Designing a minibinder against a CsbD-like protein

The binder covers a mostly helical surface of a CsbD-like domain-containing protein from Hyphomicrobiales. Alanines and valines line this surface, with polar side chains among them, and the 92-residue starting design lays two helices across it.

Target: MGSTSDKISGMANEAVGNVKQAVGKAVGNERLQAEGVAQELKGEGQQALGEAKSAVKDGADTLRDAAHRKL

Starting binder: SNERKELLKELKPNFEDILELLEILEEHPSKEALRKIEHVFKSQKKSFRSFKKEDEEEGEDGDEEIEKLFDDIDKIIDDVEDKLDRLKRRNS

This is the structural model for those sequences.
Amino acid sequence: MGSTSDKISGMANEAVGNVKQAVGKAVGNERLQAEGVAQELKGEGQQALGEAKSAVKDGADTLRDAAHRKL
Amino acid sequence: SNERKELLKELKPNFEDILELLEILEEHPSKEALRKIEHVFKSQKKSFRSFKKEDEEEGEDGDEEIEKLFDDIDKIIDDVEDKLDRLKRRNS
């Protein structure tokens, strides 16, 4: 649940941040460009966090299954 | 749930950002930037509508803050659609 929410939020921030950069560049607004870069990086981090949470969950399930087999 | 609230709290500013970008393009027209904003908006609106439908199907938890967030985002989406329609007519 947390990993899915992070991925969705991250995709949204990445997409909006990318467009914010494009608009800032088009109108010559350096502050808007910087905000877009930061937002896109935040989105990429959220997606990476969601992927890491999924990997940890999968690994924990694998270890739990392996532990059951040895018990 | 708390995760639904956190997701909505992240999505609302993104829709507000889209509206703000359209306000900027109102003053500084760019067909290419408008097309990009429209594409992102349509994708984000679809994701939000899908999430809202899933939330309705799972039943209400009675959280007033979540209900307000849904209403706030719906209003922002309406504002974005109105602005998009206006800007697209101006460029047509």

All structures and outcomes here come from computed predictions, and none is measured. Each candidate adds mutations to the incumbent, the best design so far, and is compared with it. Mutations are always in the binder.

Q: Binder Glu3 hydrogen-bonds to the backbone of target Gly2, Lys36 grazes target Val19 and Ala22, and Val40 rests on target Ala15 and Val19. What do E3H, K36I and V40I do?

A: The candidate ranks far worse. It has no reliable placement on the target, so contacts cannot show which mutation is responsible.

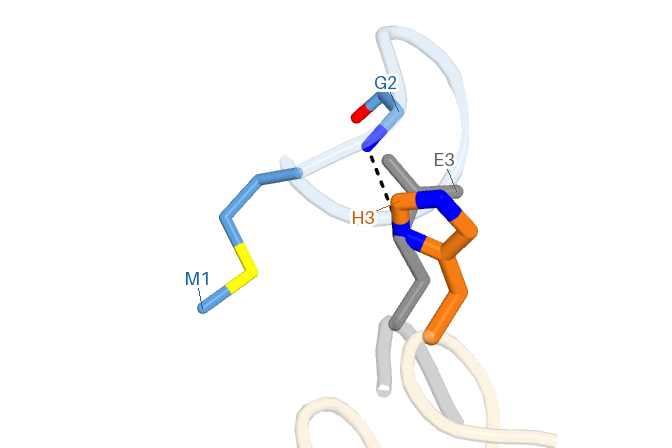
E3H near target Met1 and Gly2, with the old side chain gray, the new one orange and target residues blue. Dashes in these pictures mark polar contacts in a single prediction; a bond that most other predictions lack is treated as absent in the text.

Q: Binder Leu21 nestles among target Val19, Lys20, Val23 and Leu32. What if L21E joins E3I and V40Y, at two positions just described?

A: It ranks far worse, with no dependable binding mode. Putting a charge into a largely hydrophobic patch is plausibly costly, though the other mutations may contribute.

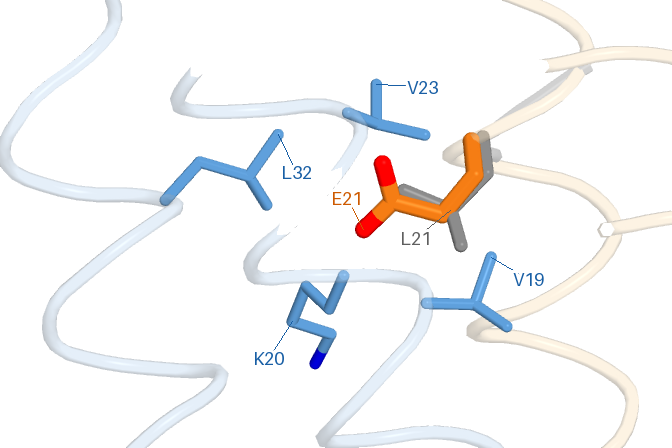
L21E, overlaid on the earlier design's pose, with target Val19, Lys20, Val23 and Leu32.

Q: Binder Glu10 touches target Ser9 and bonds with Asn13 and Lys42. Asp17 touches target Val16 and bonds with Lys20 and Gln39, while Leu25 and Ala33 skim target Val23. How do E10S, D17K, L25F and A33N fare?

A: Far worse. The binder shifts, and Ser10 and Lys17 hardly reach the target. Phe25 meets target Val23 and Ala26, and Asn33 bonds to the backbone of target Ala22. These gains probably cannot offset the lost polar bonds, and Lys17 may repel target Lys20.

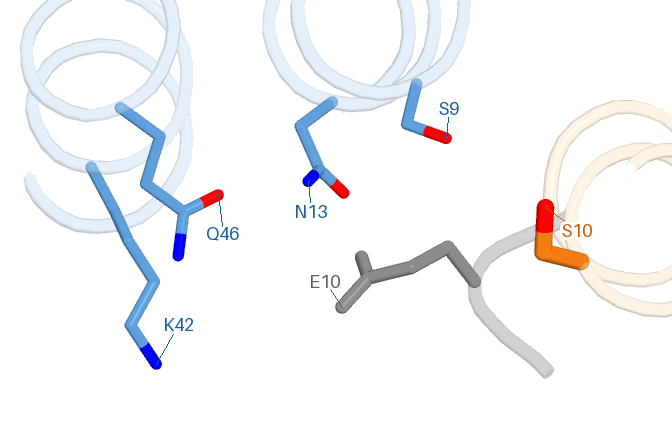
E10S with target Ser9, Asn13, Lys42 and Gln46.

Q: Binder Leu7 lies against target Ile8 and Ser9, Leu11 brushes target Ala12, and Leu25 brushes target Val23. What comes of L7A, L11V and L25F?

A: This combination ranks far worse. Ala7 only skims target Ser5 and Ser9, and neither Val11 nor Phe25 holds a contact. Shortening two neighboring leucines likely leaves that end of the interface underpacked.

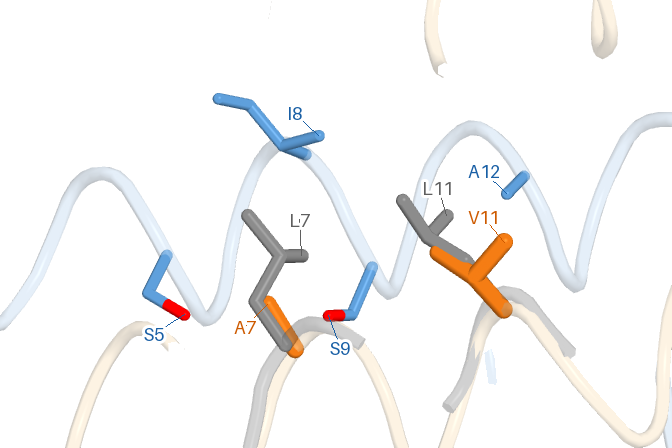
L7A and L11V with target Ser5, Ile8, Ser9 and Ala12.

Q: Binder Asp17 forms a salt bridge with target Lys20 and a hydrogen bond with Gln39. In the loop, binder His28 touches target Val27 and Ser30 has no lasting contact. What about D17Q, H28Q and S30D?

A: The candidate ranks better and becomes the incumbent, carrying all three mutations forward. Gln17 hydrogen-bonds to target Lys20 and Gln39, Gln28 stays on target Val27, and Asp30 reaches target Ala26. Binder Ile24 also gains target Val23. A neutral amide seems able to replace the salt bridge, and the loop may sit more snugly, but no mutation can be credited alone.

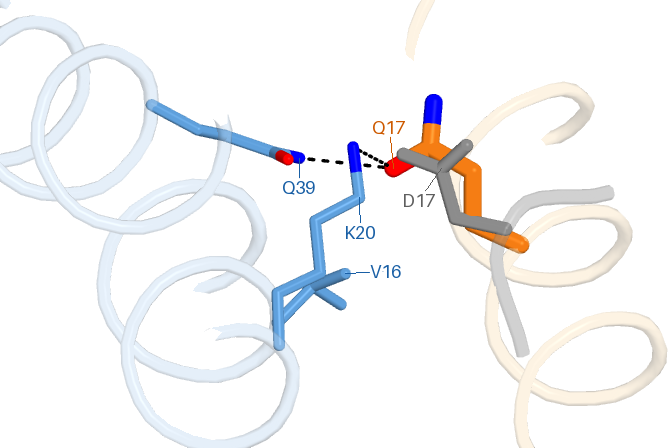
D17Q with target Val16, Lys20 and Gln39.

Q: Binder Glu3 now bonds with target Gly2 and Ser5, Gln17 with target Lys20 and Gln39, and Gln28 touches target Val27. Where do E3Q, Q17Y and Q28L lead?

A: To a far worse ranking and an uncertain placement. Tyrosine's rigid ring may be unable to reproduce glutamine's bonds, but no contacts are available to check this.

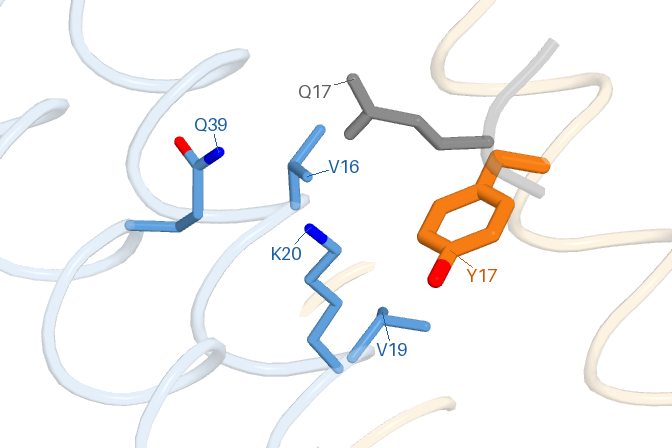
Q17Y with target Val16, Val19, Lys20 and Gln39.

Q: Binder Ile18 rests on target Val16, beside Leu21 in its hydrophobic patch. What happens when I18L and L21N accompany E3D and Q28E, at the contacts with target Gly2 and Val27?

A: The result ranks worse. Asn21 keeps target Val19 and Val23 but loses Lys20 and Leu32, while Leu18 adds target Val19. Asp3 keeps the bond to target Gly2 but not Ser5, and Glu28 stays on target Val27. A small polar residue at 21 probably covers the patch less well.

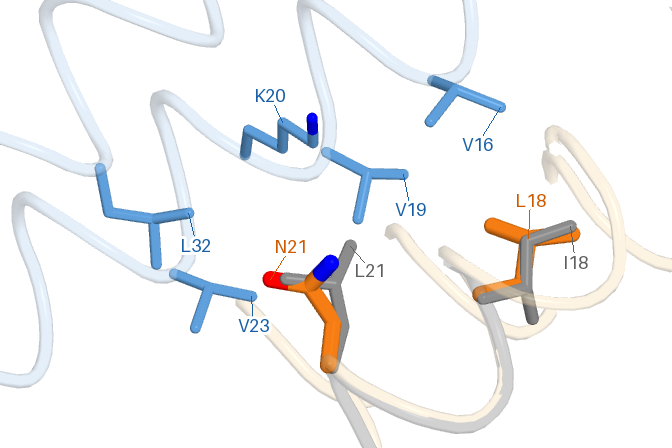
L21N and I18L with target Val16, Val19, Lys20, Val23 and Leu32.

Q: Binder Asn14 touches target Ala12 and Val16 and hydrogen-bonds to Gln39. Ile24 lies on target Val23 and Val27, and Val40 on target Ala15 and Val19. How do N14V, I24V and V40Y compare?

A: They rank far worse, although all three keep their packing partners. Val14 cannot make the bond to target Gln39, which may matter, and Tyr40 may be too bulky. The contacts alone hardly explain so large a drop.

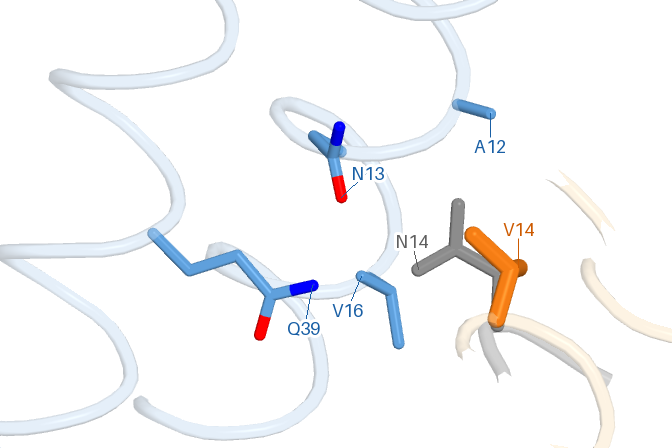
N14V with target Ala12, Asn13, Val16 and Gln39.

Q: Binder Leu7 touches target Ile8, Asn14 bonds with target Gln39, and Gln44 touches target Ala12. What is the effect of L7V, N14Y and Q44K?

A: The ranking is far worse. Val7 trades target Ile8 for Ser5, Tyr14 bonds with target Asn13 instead of Gln39, and Lys44 stays on target Ala12. Binder Glu3 and Glu10 each lose a bond too, suggesting a less well seated first helix.

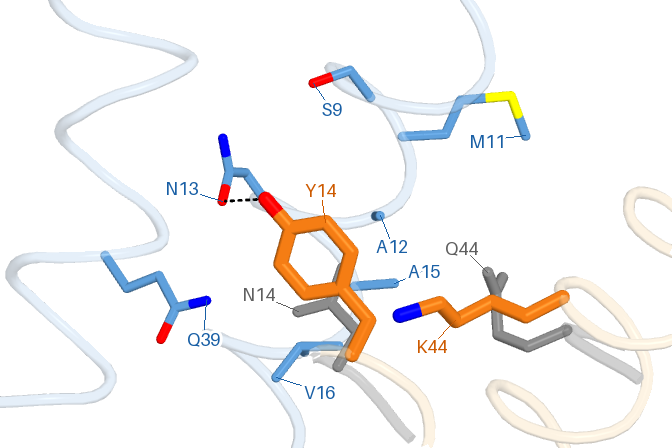
N14Y and Q44K with nearby target residues, including Ala12, Asn13, Val16 and Gln39.

Q: Binder Glu6 has no stable contact, Glu10 bonds with target Asn13, Lys42 and Gln46, Gln17 with target Lys20 and Gln39, and Ile37 covers target Val19 and Val23. What follows from E6W, E10Q, Q17Y and I37L?

A: The candidate ranks far worse and finds no trustworthy pose. Both candidates with Tyr17 end this way, which casts suspicion on it without isolating it.

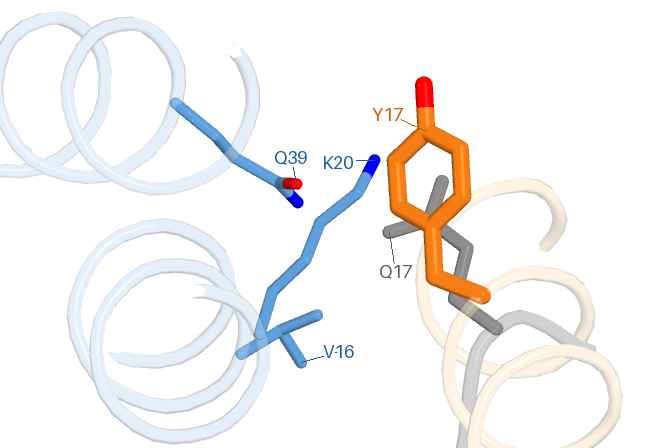
Q17Y with target Val16, Lys20 and Gln39.

Q: Binder Leu7 contacts target Ile8, Glu10 reaches target Asn13, Lys42 and Gln46, and Asp30 touches target Ala26. How does a candidate with L7I, E10Q and D30G do?

A: It ranks worse. Ile7 keeps target Ile8 and adds Ser5, but Gln10 exchanges its polar partners for target Ser9 and a touch on Met1, and Gly30 lets go. The losses at 10 and 30 are likely contributors.

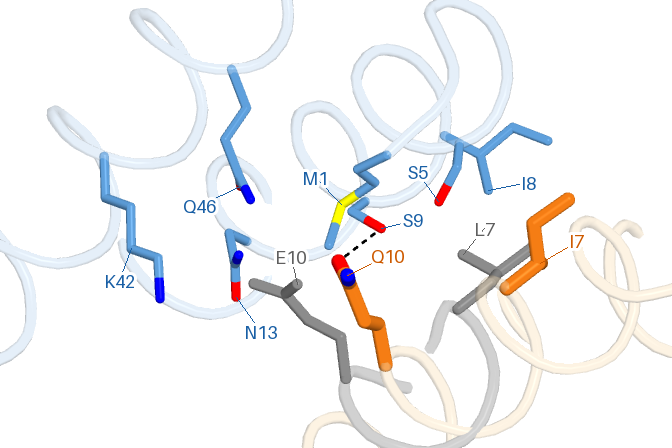
E10Q and L7I with surrounding target residues, including Ile8, Ser9, Asn13, Lys42 and Gln46.

Q: Binder Leu25 grazes target Val23, Gln28 touches target Val27, and Gln44 touches target Ala12. What do L25W, Q28L and Q44R bring?

A: They bring a far worse ranking, with no settled arrangement on the target. Tryptophan or arginine might crowd the interface, but the cause remains unclear.

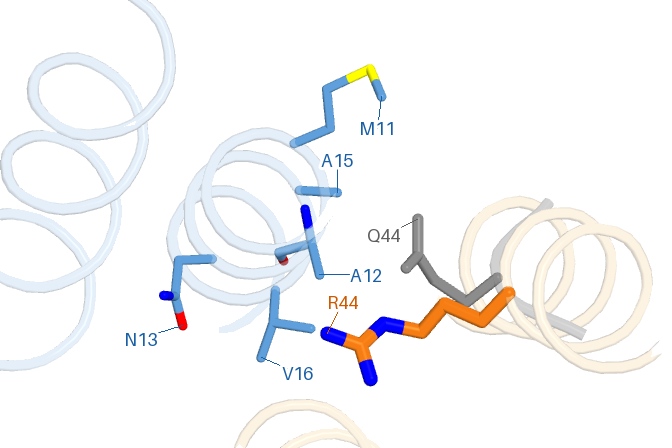
Q44R, overlaid on the earlier design's pose, with target Met11, Ala12, Asn13, Ala15 and Val16.

Q: Around the loop, binder Gln28, Asp30 and Ala33 touch target Val27, Ala26 and Val23 respectively. How do Q28R, D30G and A33V turn out?

A: Worse than the incumbent. Arg28 adds a bond to the backbone of target Val27 and Val33 keeps target Val23, but Gly30 again loses its contact. Glycine may also loosen the loop, which would fit both candidates carrying it.

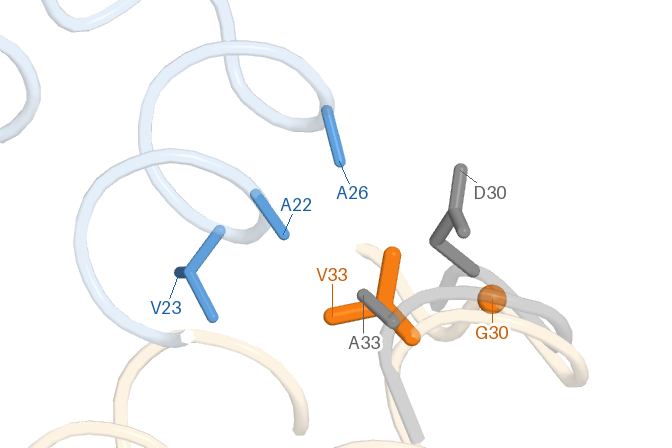
A33V and D30G with target Ala22, Val23 and Ala26.

Q: Binder Leu21, Leu25 and Val40 face the target's nonpolar stretch from Ala15 to Val23. What results from L21I, L25R and V40T?

A: This candidate ranks far worse, and its position cannot be predicted with confidence. Added polarity may suit the stretch poorly, and isoleucine branches closer to the backbone than leucine, which could alter the fit.

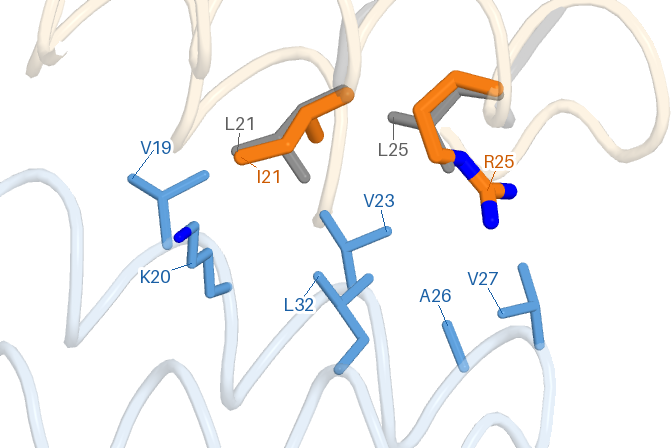
L21I and L25R with target Val19, Lys20, Val23, Ala26, Val27 and Leu32.

Q: Binder Glu6 lacks a steady partner, Asn14 bonds with target Gln39, Leu21 contacts target Val19, Lys20, Val23 and Leu32, and Gln44 meets target Ala12. What about E6K, N14Y, L21F and Q44H?

A: The four together rank far worse and yield no convincing complex. Three new rings may keep the helices from lying flush, though the contacts cannot confirm it.

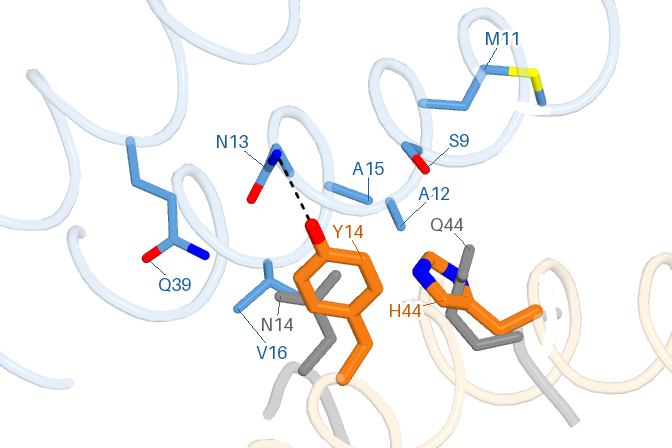
N14Y and Q44H with neighboring target residues, including Met11, Ala12, Val16 and Gln39.

Q: Binder Leu7 sits on target Ile8, Ile18 on target Val16, and Lys36 skims target Asn18, Val19 and Ala22. Where do L7M, I18P and K36E rank?

A: They rank far worse. Met7 keeps target Ile8 and Glu36 remains marginal, while Pro18 loses its contact and binder Ile24 leaves target Val23. Proline lacks the backbone hydrogen a helix needs, so it probably distorts the first helix.

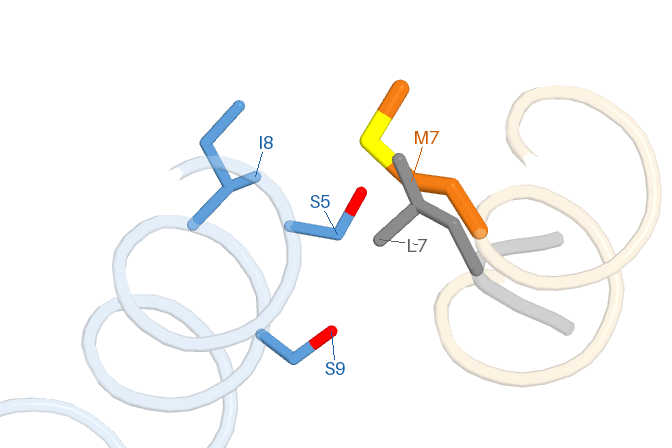
L7M with target Ser5, Ile8 and Ser9.

Q: Binder Glu6 makes no lasting contact, Glu10 bonds with target Asn13, Lys42 and Gln46, and Leu25 brushes target Val23. What changes with E6D, E10D and L25E?

A: The design ranks far worse. Asp10 reaches only target Ser9, and neither Asp6 nor Glu25 engages. Aspartate keeps the charge but seems too short, and it also favors helices less than glutamate does.

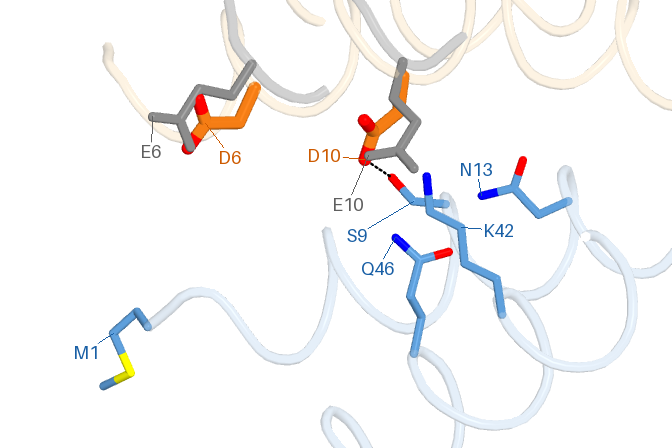
E10D and E6D with target Met1, Ser9, Asn13, Lys42 and Gln46.

Q: On the binder's second helix, Lys36 skims target Asn18, Val19 and Ala22, Val40 rests on target Ala15 and Val19, Gln44 touches target Ala12, and Phe51 has no steady contact. What do K36V, V40A, Q44I and F51V do?

A: This candidate ranks better and takes over as incumbent. Val36 settles on target Val19 and Ala22, Ala40 keeps target Ala15, Ile44 spreads over target Met11, Ala12 and Ala15, and Val51 grazes target Ile8. Nonpolar residues flanking a small one probably match this surface more closely, though their separate effects are unknown. The gain comes even as binder Glu10 loses its salt bridge to target Lys42.

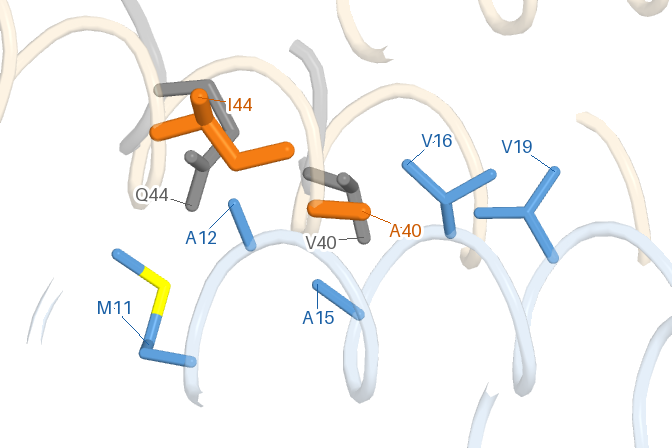
Q44I and V40A with target Met11, Ala12, Ala15, Val16 and Val19.

That candidate is the best overall. It carries D17Q, H28Q, S30D, K36V, V40A, Q44I and F51V, ranks better than the start, and has a confidently predicted interface.

Final binder: SNERKELLKELKPNFEQILELLEILEEQPDKEALRVIEHAFKSIKKSFRSVKKEDEEEGEDGDEEIEKLFDDIDKIIDDVEDKLDRLKRRNS

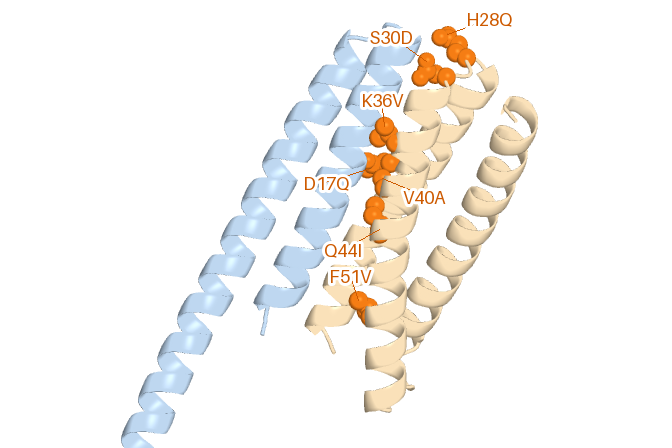
The final complex, with the target pale blue, the binder pale orange and side chains that differ from the start as orange spheres.

The predictions favor a binder that covers the target's nonpolar stripe with aliphatic side chains. On the first helix, that means Leu7 and Leu11 at target Ile8, Ile18 at target Val16, Leu21 among target Val19, Lys20, Val23 and Leu32, and Ile24 and Leu25 at target Val23. On the second, binder Ala33, Val36, Ile37, Ala40 and Ile44 follow the target from Val23 back to Met11.

Alongside, they favor polar side chains with suitable reach: binder Glu3 for target Gly2 and Ser5, Glu10 for target Ser9 and Gln46, Asn14 for target Gln39, and Gln17 for target Lys20 and Gln39. Salt bridges appear dispensable. In the loop, binder Gln28 and Asp30 cover target Val27 and Ala26.

Candidates rank lower when they replace binder Leu21, shorten Glu10, or bring rings to 14, 17, 25 or 40, positive charge to 17 or 44, glycine to 30 or proline to 18. Because mutations always come in groups, these are patterns to avoid rather than proven individual effects.